# Side-chain changes in a minibinder against a THUMP domain-containing protein

The site on this THUMP domain-containing protein from *Cohnella faecalis* poses a mixed chemical problem. A binder must cover hydrophobic side chains while satisfying the backbone of a strand edge flanked by charged residues. All structures here are models, and each gain, loss or preservation of binding is assessed by computation rather than experiment.

Target sequence: MADEIKELGIEVRGIKYERGKIIFQAFGEAARLMRLRCADNVYRIIAEFEVGPHKSDLIQIEIGMKKLNWERLAFEYSRSREICVSASRRGKHAFSRFDMITTIENALARNGFTRAGKDTEGAMCIRADLDGTCCRISIKLTDAAFRFRGMIVLF

Starting 86-residue binder: SAFERMKRKLQRDARRLERRLIRMRASLAQILMATIILVAEIIHEFGLPVDPVIRIRLRGGVYHVTITLIGPNGEVATARFAVPKN

Predicted complex (target, then binder):
């Protein structure tokens, strides 16, 4: 006899408020549900790594990003292999947030991604947040119909 | 105590949220997001080191939401509410 009723099990843990954003871990169907149009600023954190303050340290962003499977991420989050990159920076650095954006765009261009405008439909929207030496890379959740475990950020 | 004040605020705010979600005929996604925001705001307001857990289960056409805040000394604050599935 098969169970006729499947009870939905949604669990969220580790809710934190950090610097104007909400960070949490989502399990089961919770990650899929974060595709809400009314919650447009939901991001999945895909990497964290250290970046030093000198211009020569910008390559550490490229190195940290190369550890990611961008082909799988593109398959999950992009219809067109277009990207839209934003960045924030807090602390004392010899480079700007625009240097960070350029670094990311150039690194992904070598992997066949092209830059698109901010609101381009189907583009993979990538955000880099550098706070001191901690660099966090996130992807905006707009079209994901994909269950996974992960840390999710609300801005 | 500060934990007890947080517990009372959680329970009051959860009841208010429940009424709002029922009135707006909230979807599961809206229920989850509003609950996450409520918990985050309470944690931010009180600044206590708690371990927050949200669980939502569907039973009998009703979403049952449980919020649990666990303090470092084993203190527990729980709020529960229910929203009909639309």
């Amino acid at each position: 006899m098969a169970d006729e009723i499947k009870e939905l099990g949604i669990e969220v843990r580790g809710i934190k408020y950090e610097r104007g954003k909400i960070i949490f871990q989502a399990f089961g169907e919770a990650a899929r549900l974060m595709r809400l149009r009314c919650a447009d600023n939901v991001y999945r954190i895909i990497a964290e790594f250290e970046v030093g303050p000198h211009k020569s340290d910008l390559i550490q962003i490229e190195i940290g990003m190369k550890k990611l499977n961008w082909e799988r991420l593109a398959f999950e989050y992009s219809r067109s292999r277009e990207i839209c990159v934003s960045a924030s920076r807090r602390g004392k650095h010899a480079f700007s947030r625009f240097d960070m954006i350029t670094t990311i765009e150039n690194a992904l261009a070598r992997n066949g991604f092209t830059r698109a405008g901010k609101d381009t439909e189907g583009a993979m929207c990538i955000r880099a947040d550098l706070d001191g030496t901690c660099c966090r890379i996130s992807i905006k959740l707009t079209d994901a119909a994909f269950r996974f475990r992960g840390m999710i950020v609300l801005f | 105590s500060a934990f007890e004040r947080m517990k009372r605020k959680l329970q009051r705010d959860a009841r208010r949220l429940e009424r709002r979600l029922i009135r707006m005929r909230a979807s599961l996604a809206q229920i989850l997001m509003a609950t996450i925001i409520l918990v985050a705001e309470i944690i931010h307001e009180f600044g206590l080191p708690v371990d927050p857990v949200i669980r939502i289960r569907l039973r009998g056409g009703v979403y049952h939401v449980t919020i649990t805040l666990i303090g470092p000394n084993g203190e527990v604050a729980t709020a529960r509410f229910a929203v009909p599935k639309n």

The binder's second helix lies across the hydrophobic surface, and its first strand pairs with the target's backbone from Ile10 to Gly14. Mutations always refer to the binder, and each design is built on and compared with the best design so far.

## Met33Ile, Ile37Arg, Ile54Leu and Leu58Glu

Predicted binding is greatly improved. On the helix, Ile33 trades methionine's contacts with target Met34, Ala39 and Leu154 for Asp40 and Val42. Arg37 still rests against target Ile22 but adds a hydrogen bond to the Phe155 backbone, which isoleucine's side chain cannot make. On the strand, Leu54 shifts its packing from target Ile15 to Val12, and Glu58 settles against Leu8. No mutation can be credited alone, and all four are carried forward.

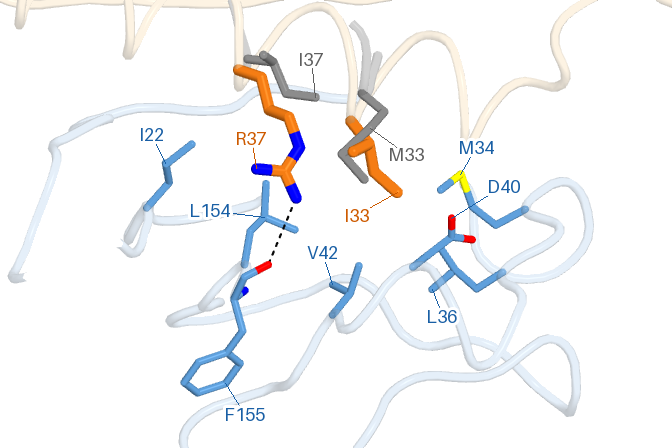
Met33Ile and Ile37Arg near target Ile22, Asp40, Val42 and Phe155, with old side chains gray, new ones orange and target residues blue. Only one of the repeated predictions is pictured each time, with dashes for its possible hydrogen bonds; the description keeps to bonds found in a majority of the models.

## Gln11Arg and Glu41Arg

Predicted binding is essentially unchanged. Position 11, on the binder's first helix, has no lasting target contact before or after. Glu41, on the second, only grazes target Tyr17, and arginine makes no stable contact there. Both probably lie too far out to matter, and neither mutation is kept.

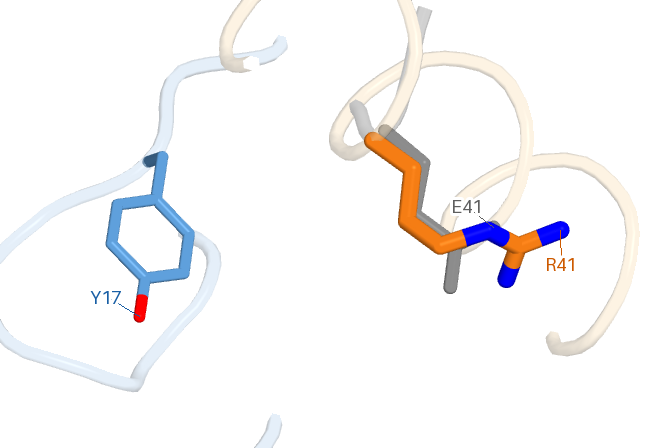
Glu41Arg and target Tyr17.

## Ser27Ala and Leu54Phe

This pair is expected to hurt considerably. Loop position 27 stays off the interface. Phe54 retains the backbone bond and packing with target Val12 and also reaches Ile15, but the binder's helix loses contacts with target Met34, Phe148 and Asp40. The ring may be too bulky to let helix and strand sit down together. The design is set aside.

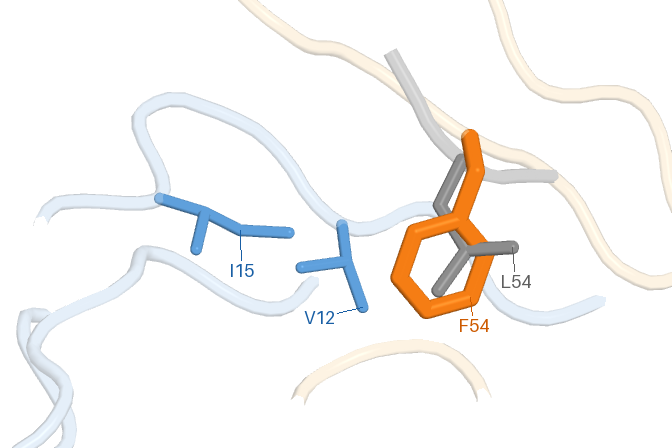
Leu54Phe beside target Val12 and Ile15.

## Leu32Glu and Arg59His

Predicted binding is sharply reduced, and no reliable binding mode emerges. Binder Leu32 had lain among target Ile10, Met34 and Phe148, where burying a carboxylate is probably costly. On the strand, the mostly neutral histidine is a poor substitute for Arg59 in its salt bridge with target Glu7. Either could be responsible, and both are dropped.

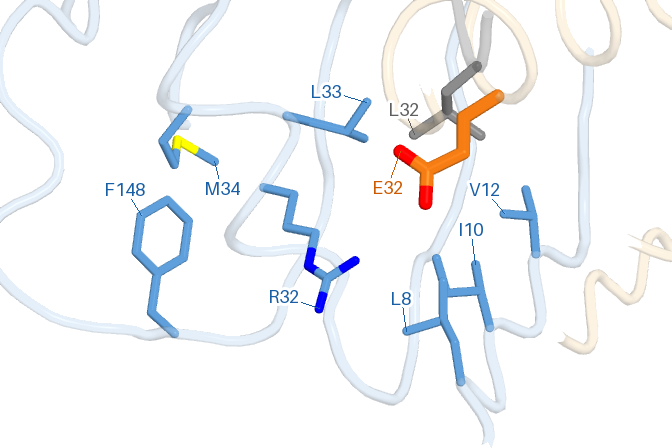
Leu32Glu with target Ile10, Met34 and Phe148.

## Glu58Met and Lys85Ile

These mutations are expected to help. Like glutamate, Met58 lies against target Leu8, but it also forms a backbone hydrogen bond to it, extending the strand pairing. A nonpolar side chain plausibly suits this neighbor better. Loop position 85 has no persistent contact in either form, making Met58 the likelier cause. Although binder Ile33 and Tyr63 lose contact with target Val42 and Leu8, respectively, this becomes the best design so far.

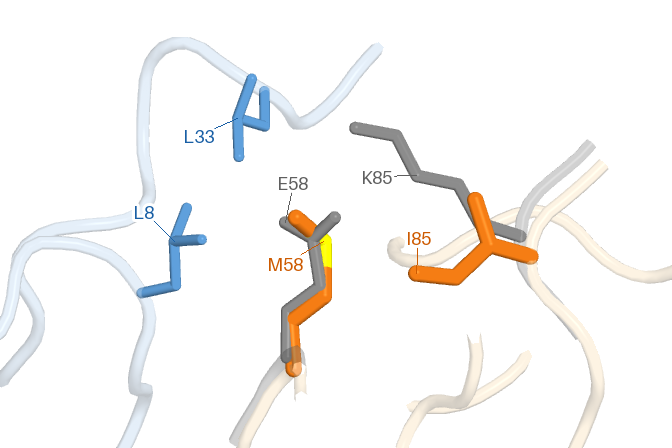
Glu58Met and Lys85Ile, shown with target Leu8 and Leu33.

## Ala29Met and Arg37Lys

The result is a large reduction in predicted binding. Met29 reaches from the helix to target Leu36 and Phe148, whereas alanine only skimmed the nearby loop. Lys37 keeps the positive charge and the contact with target Ile22 but loses the bond to the Phe155 backbone. Arginine's reach and geometry may matter more than its charge, though crowding by Met29 is also possible. Neither mutation is retained.

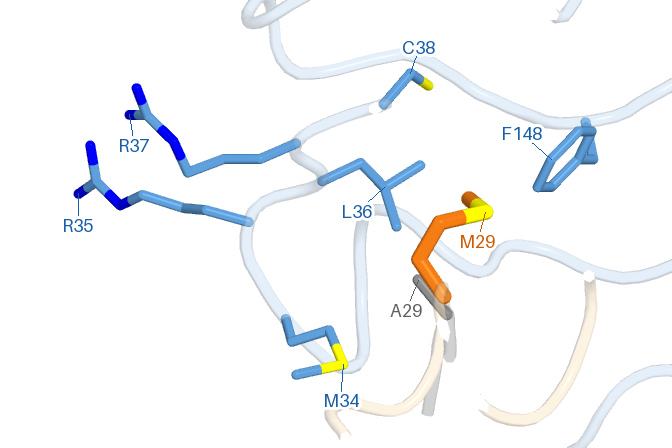
Ala29Met near target Met34, Leu36 and Phe148.

## Arg37Tyr and His44Leu

Predicted binding is again much reduced. Tyr37 touches target Ile22, Phe148 and Met151 but makes no bond to Phe155. Farther along the helix, Leu44 meets target Tyr17 as histidine did. The binder shifts, and its Leu32 leaves target Phe148. The added aromatic packing apparently does not offset these losses, and the design is discarded.

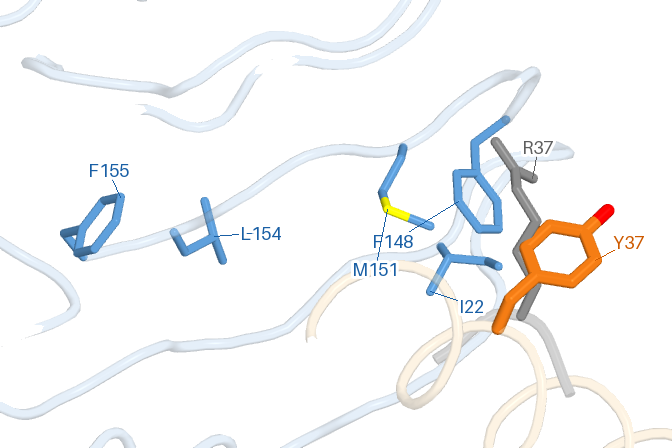
Arg37Tyr among target Ile22, Phe148, Met151 and Phe155.

## Val53Asp and Arg57Trp

These strand mutations are expected to hurt badly. Val53 had leaned on target Arg13, whereas Asp53 lies close to Glu11, where like charges probably repel. Trp57, like the arginine it replaces, makes only glancing contacts. The binder moves, again separating its Leu32 from target Phe148. Neither change is adopted.

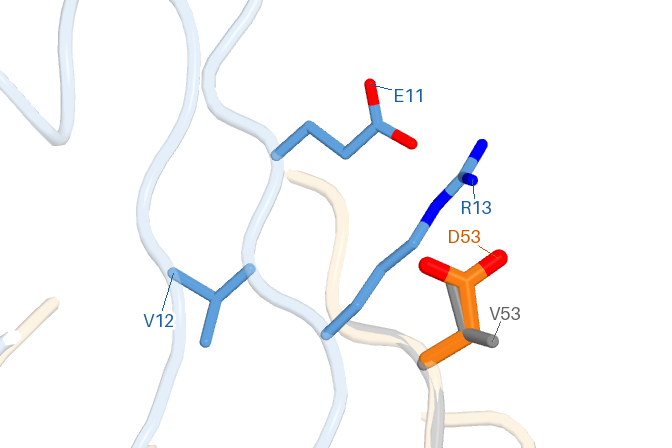
Val53Asp near target Glu11 and Arg13, with the old binder overlaid on the new pose.

## Leu32Val and Glu41Arg

Predicted binding is improved. The smaller Val32 gives up target Ile10 but holds Met34 and Phe148, and binder Arg57 gains a salt bridge with target Glu7. Arg41 again has no stable contact and was part of a neutral pair earlier, so valine is the more likely contributor, perhaps by letting the binder settle more closely. Both mutations are carried forward.

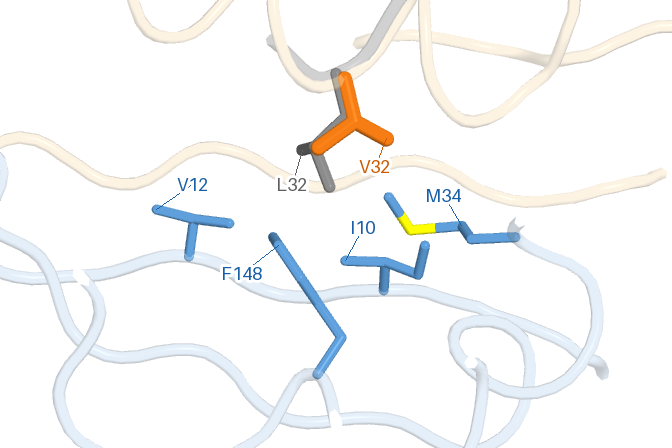
Leu32Val with target Ile10, Met34 and Phe148.

## His44Trp and Ile56Met

This combination is expected to hurt. Trp44 keeps the helix's contact with target Tyr17, and Met56 keeps the strand's backbone bond to Ile10. The only loss is between binder Leu28 and target Ile10, so the contacts explain little of the result. The design is not kept.

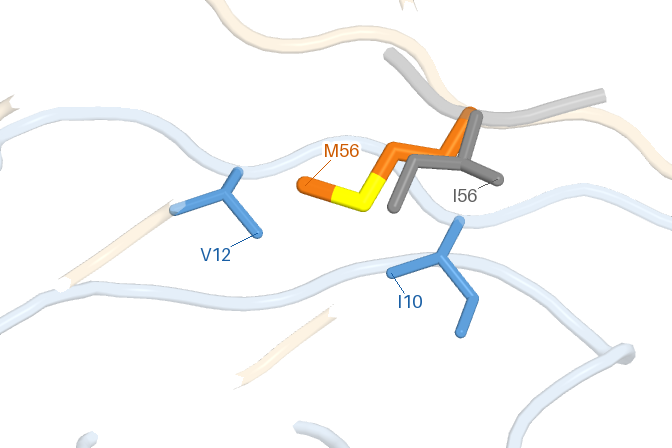
Ile56Met beside target Ile10 and Val12.

## Ile33Val and Leu54Ala

Predicted binding is strongly reduced. In the best design so far, Ile33 touches target Asp40, Val42 and Leu154, but valine reaches only Leu154. Ala54 preserves the backbone bond to target Val12 without packing against it. Both shorter side chains probably leave gaps, and both are rejected.

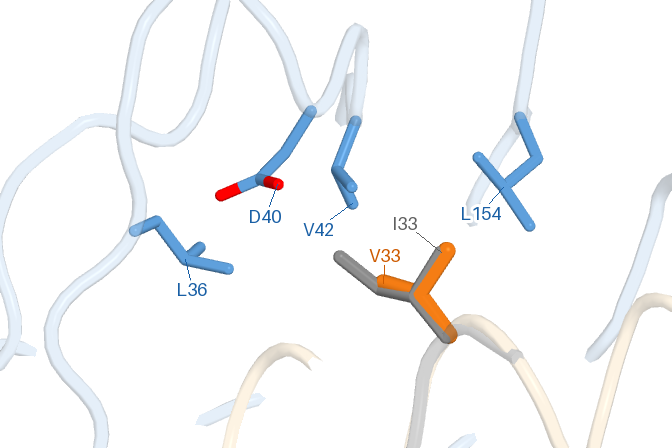
Ile33Val with target Asp40, Val42 and Leu154.

## Leu28Val and Met58Lys

Here too, predicted binding is reduced. On the helix, Val28 retains target Met34 but falls short of Ile10 and Leu33. Lys58 loses methionine's backbone bond to target Leu8 and its packing on Leu33, and binder Arg57 parts from target Glu7. The shorter side chain and the new charge seem to loosen the same hydrophobic corner. Neither is carried forward.

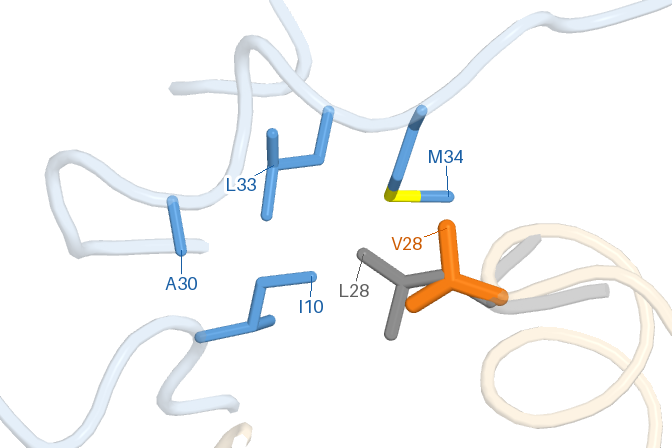
Leu28Val near target Ile10, Leu33 and Met34.

## Arg37Ile and Leu48Ile

The pair is expected to hurt severely, and the binder has no dependable placement. Binder Leu48 lies in a loop without lasting target contact, so suspicion falls on the loss of Arg37, which packed against target Ile22 and Leu154 and bonded to Phe155. The starting binder docks with Ile37, however, so the effect may depend on the other mutations. The design is dropped.

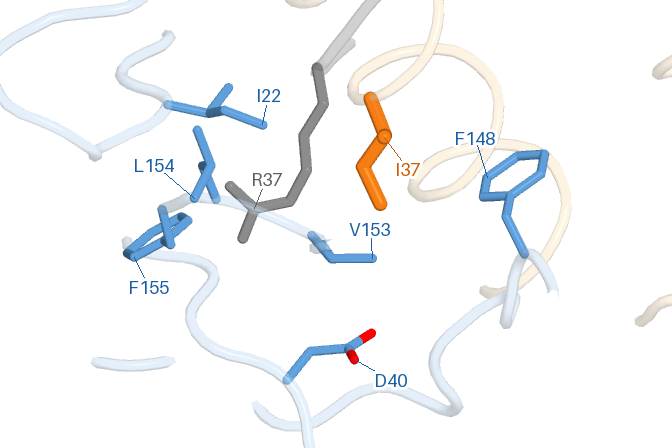
Arg37Ile with target Ile22, Leu154 and Phe155.

## Val32Met and Arg37Trp

Predicted binding is greatly reduced, with no credible docked structure. Met32 lengthens the side chain that had fitted against target Met34 and Phe148, while Trp37 puts a rigid double ring where arginine reached the Phe155 backbone. Crowding and loss of that bond are both plausible causes. Neither mutation is kept.

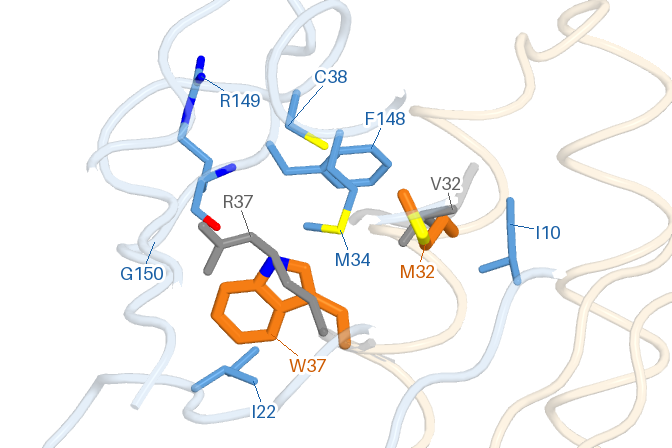
Arg37Trp and Val32Met near target Ile22, Met34 and Phe148.

## Val53Glu and Ile56Met

These changes are expected to hurt substantially, and the binder's position becomes uncertain. Met56, at the position paired with target Ile10, still allowed docking when combined with Trp44. This points toward Glu53, which replaces the valine against target Arg13 and may, like aspartate, be repelled by Glu11. The design is set aside.

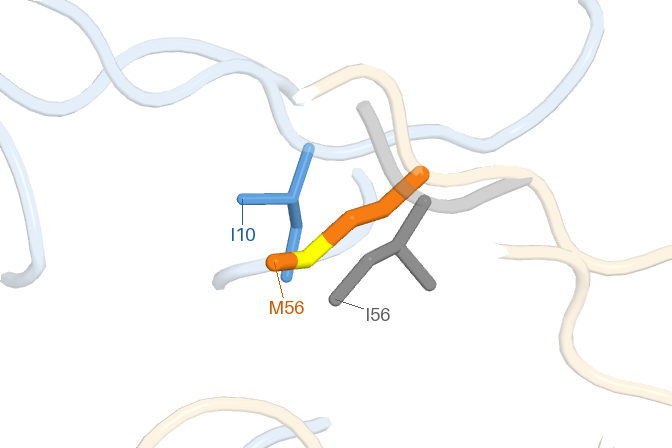
Ile56Met and target Ile10, with the variant overlaid on the earlier design's pose.

## The resulting binder

The best design overall is the one that introduces Leu32Val and Glu41Arg. It also carries Met33Ile, Ile37Arg, Ile54Leu, Leu58Met and Lys85Ile. Its interface is modelled with confidence, and its predicted binding is greatly improved over the start.

Final sequence: SAFERMKRKLQRDARRLERRLIRMRASLAQIVIATIRLVARIIHEFGLPVDPVLRIRMRGGVYHVTITLIGPNGEVATARFAVPIN

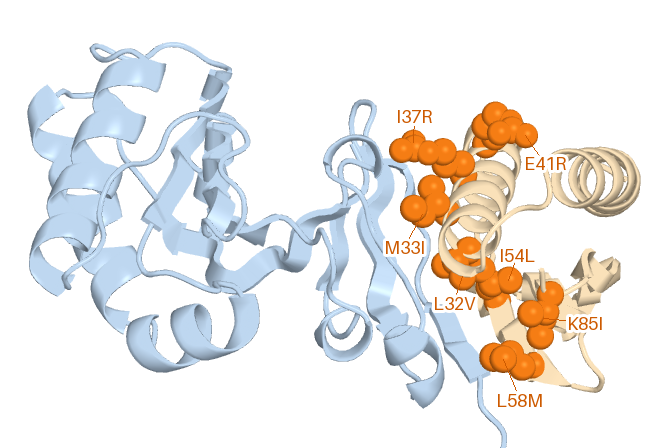
The final complex, with the target pale blue, the binder pale orange and side chains that differ from the start as orange spheres.

## What the predictions favor

On the binder's helix, the predictions favor closely fitted aliphatic side chains: Leu28 against target Ile10 and Leu33, Val32 against Met34 and Phe148, and Ile33 against Val42 and Leu154. Binder Ile36, Val39 and Ala40, never varied, cover target Val12, Ile15, Ile22 and Phe24. Position 37 favors arginine, which both packs and bonds to the target's Phe155 backbone.

On the strand, the favored arrangement pairs binder Leu54, Ile56 and Met58 with the backbone of target Val12, Ile10 and Leu8. Binder Val53 rests on target Arg13, while arginines at 55, 57 and 59 form salt bridges with target Glu11 and Glu7.

Because mutations were made in groups, individual preferences remain inferences. The predictions argue against replacing Arg37, placing acids at 32 or 53, putting a charge at 58, shortening 28 or 33, and making 54 either very small or aromatic.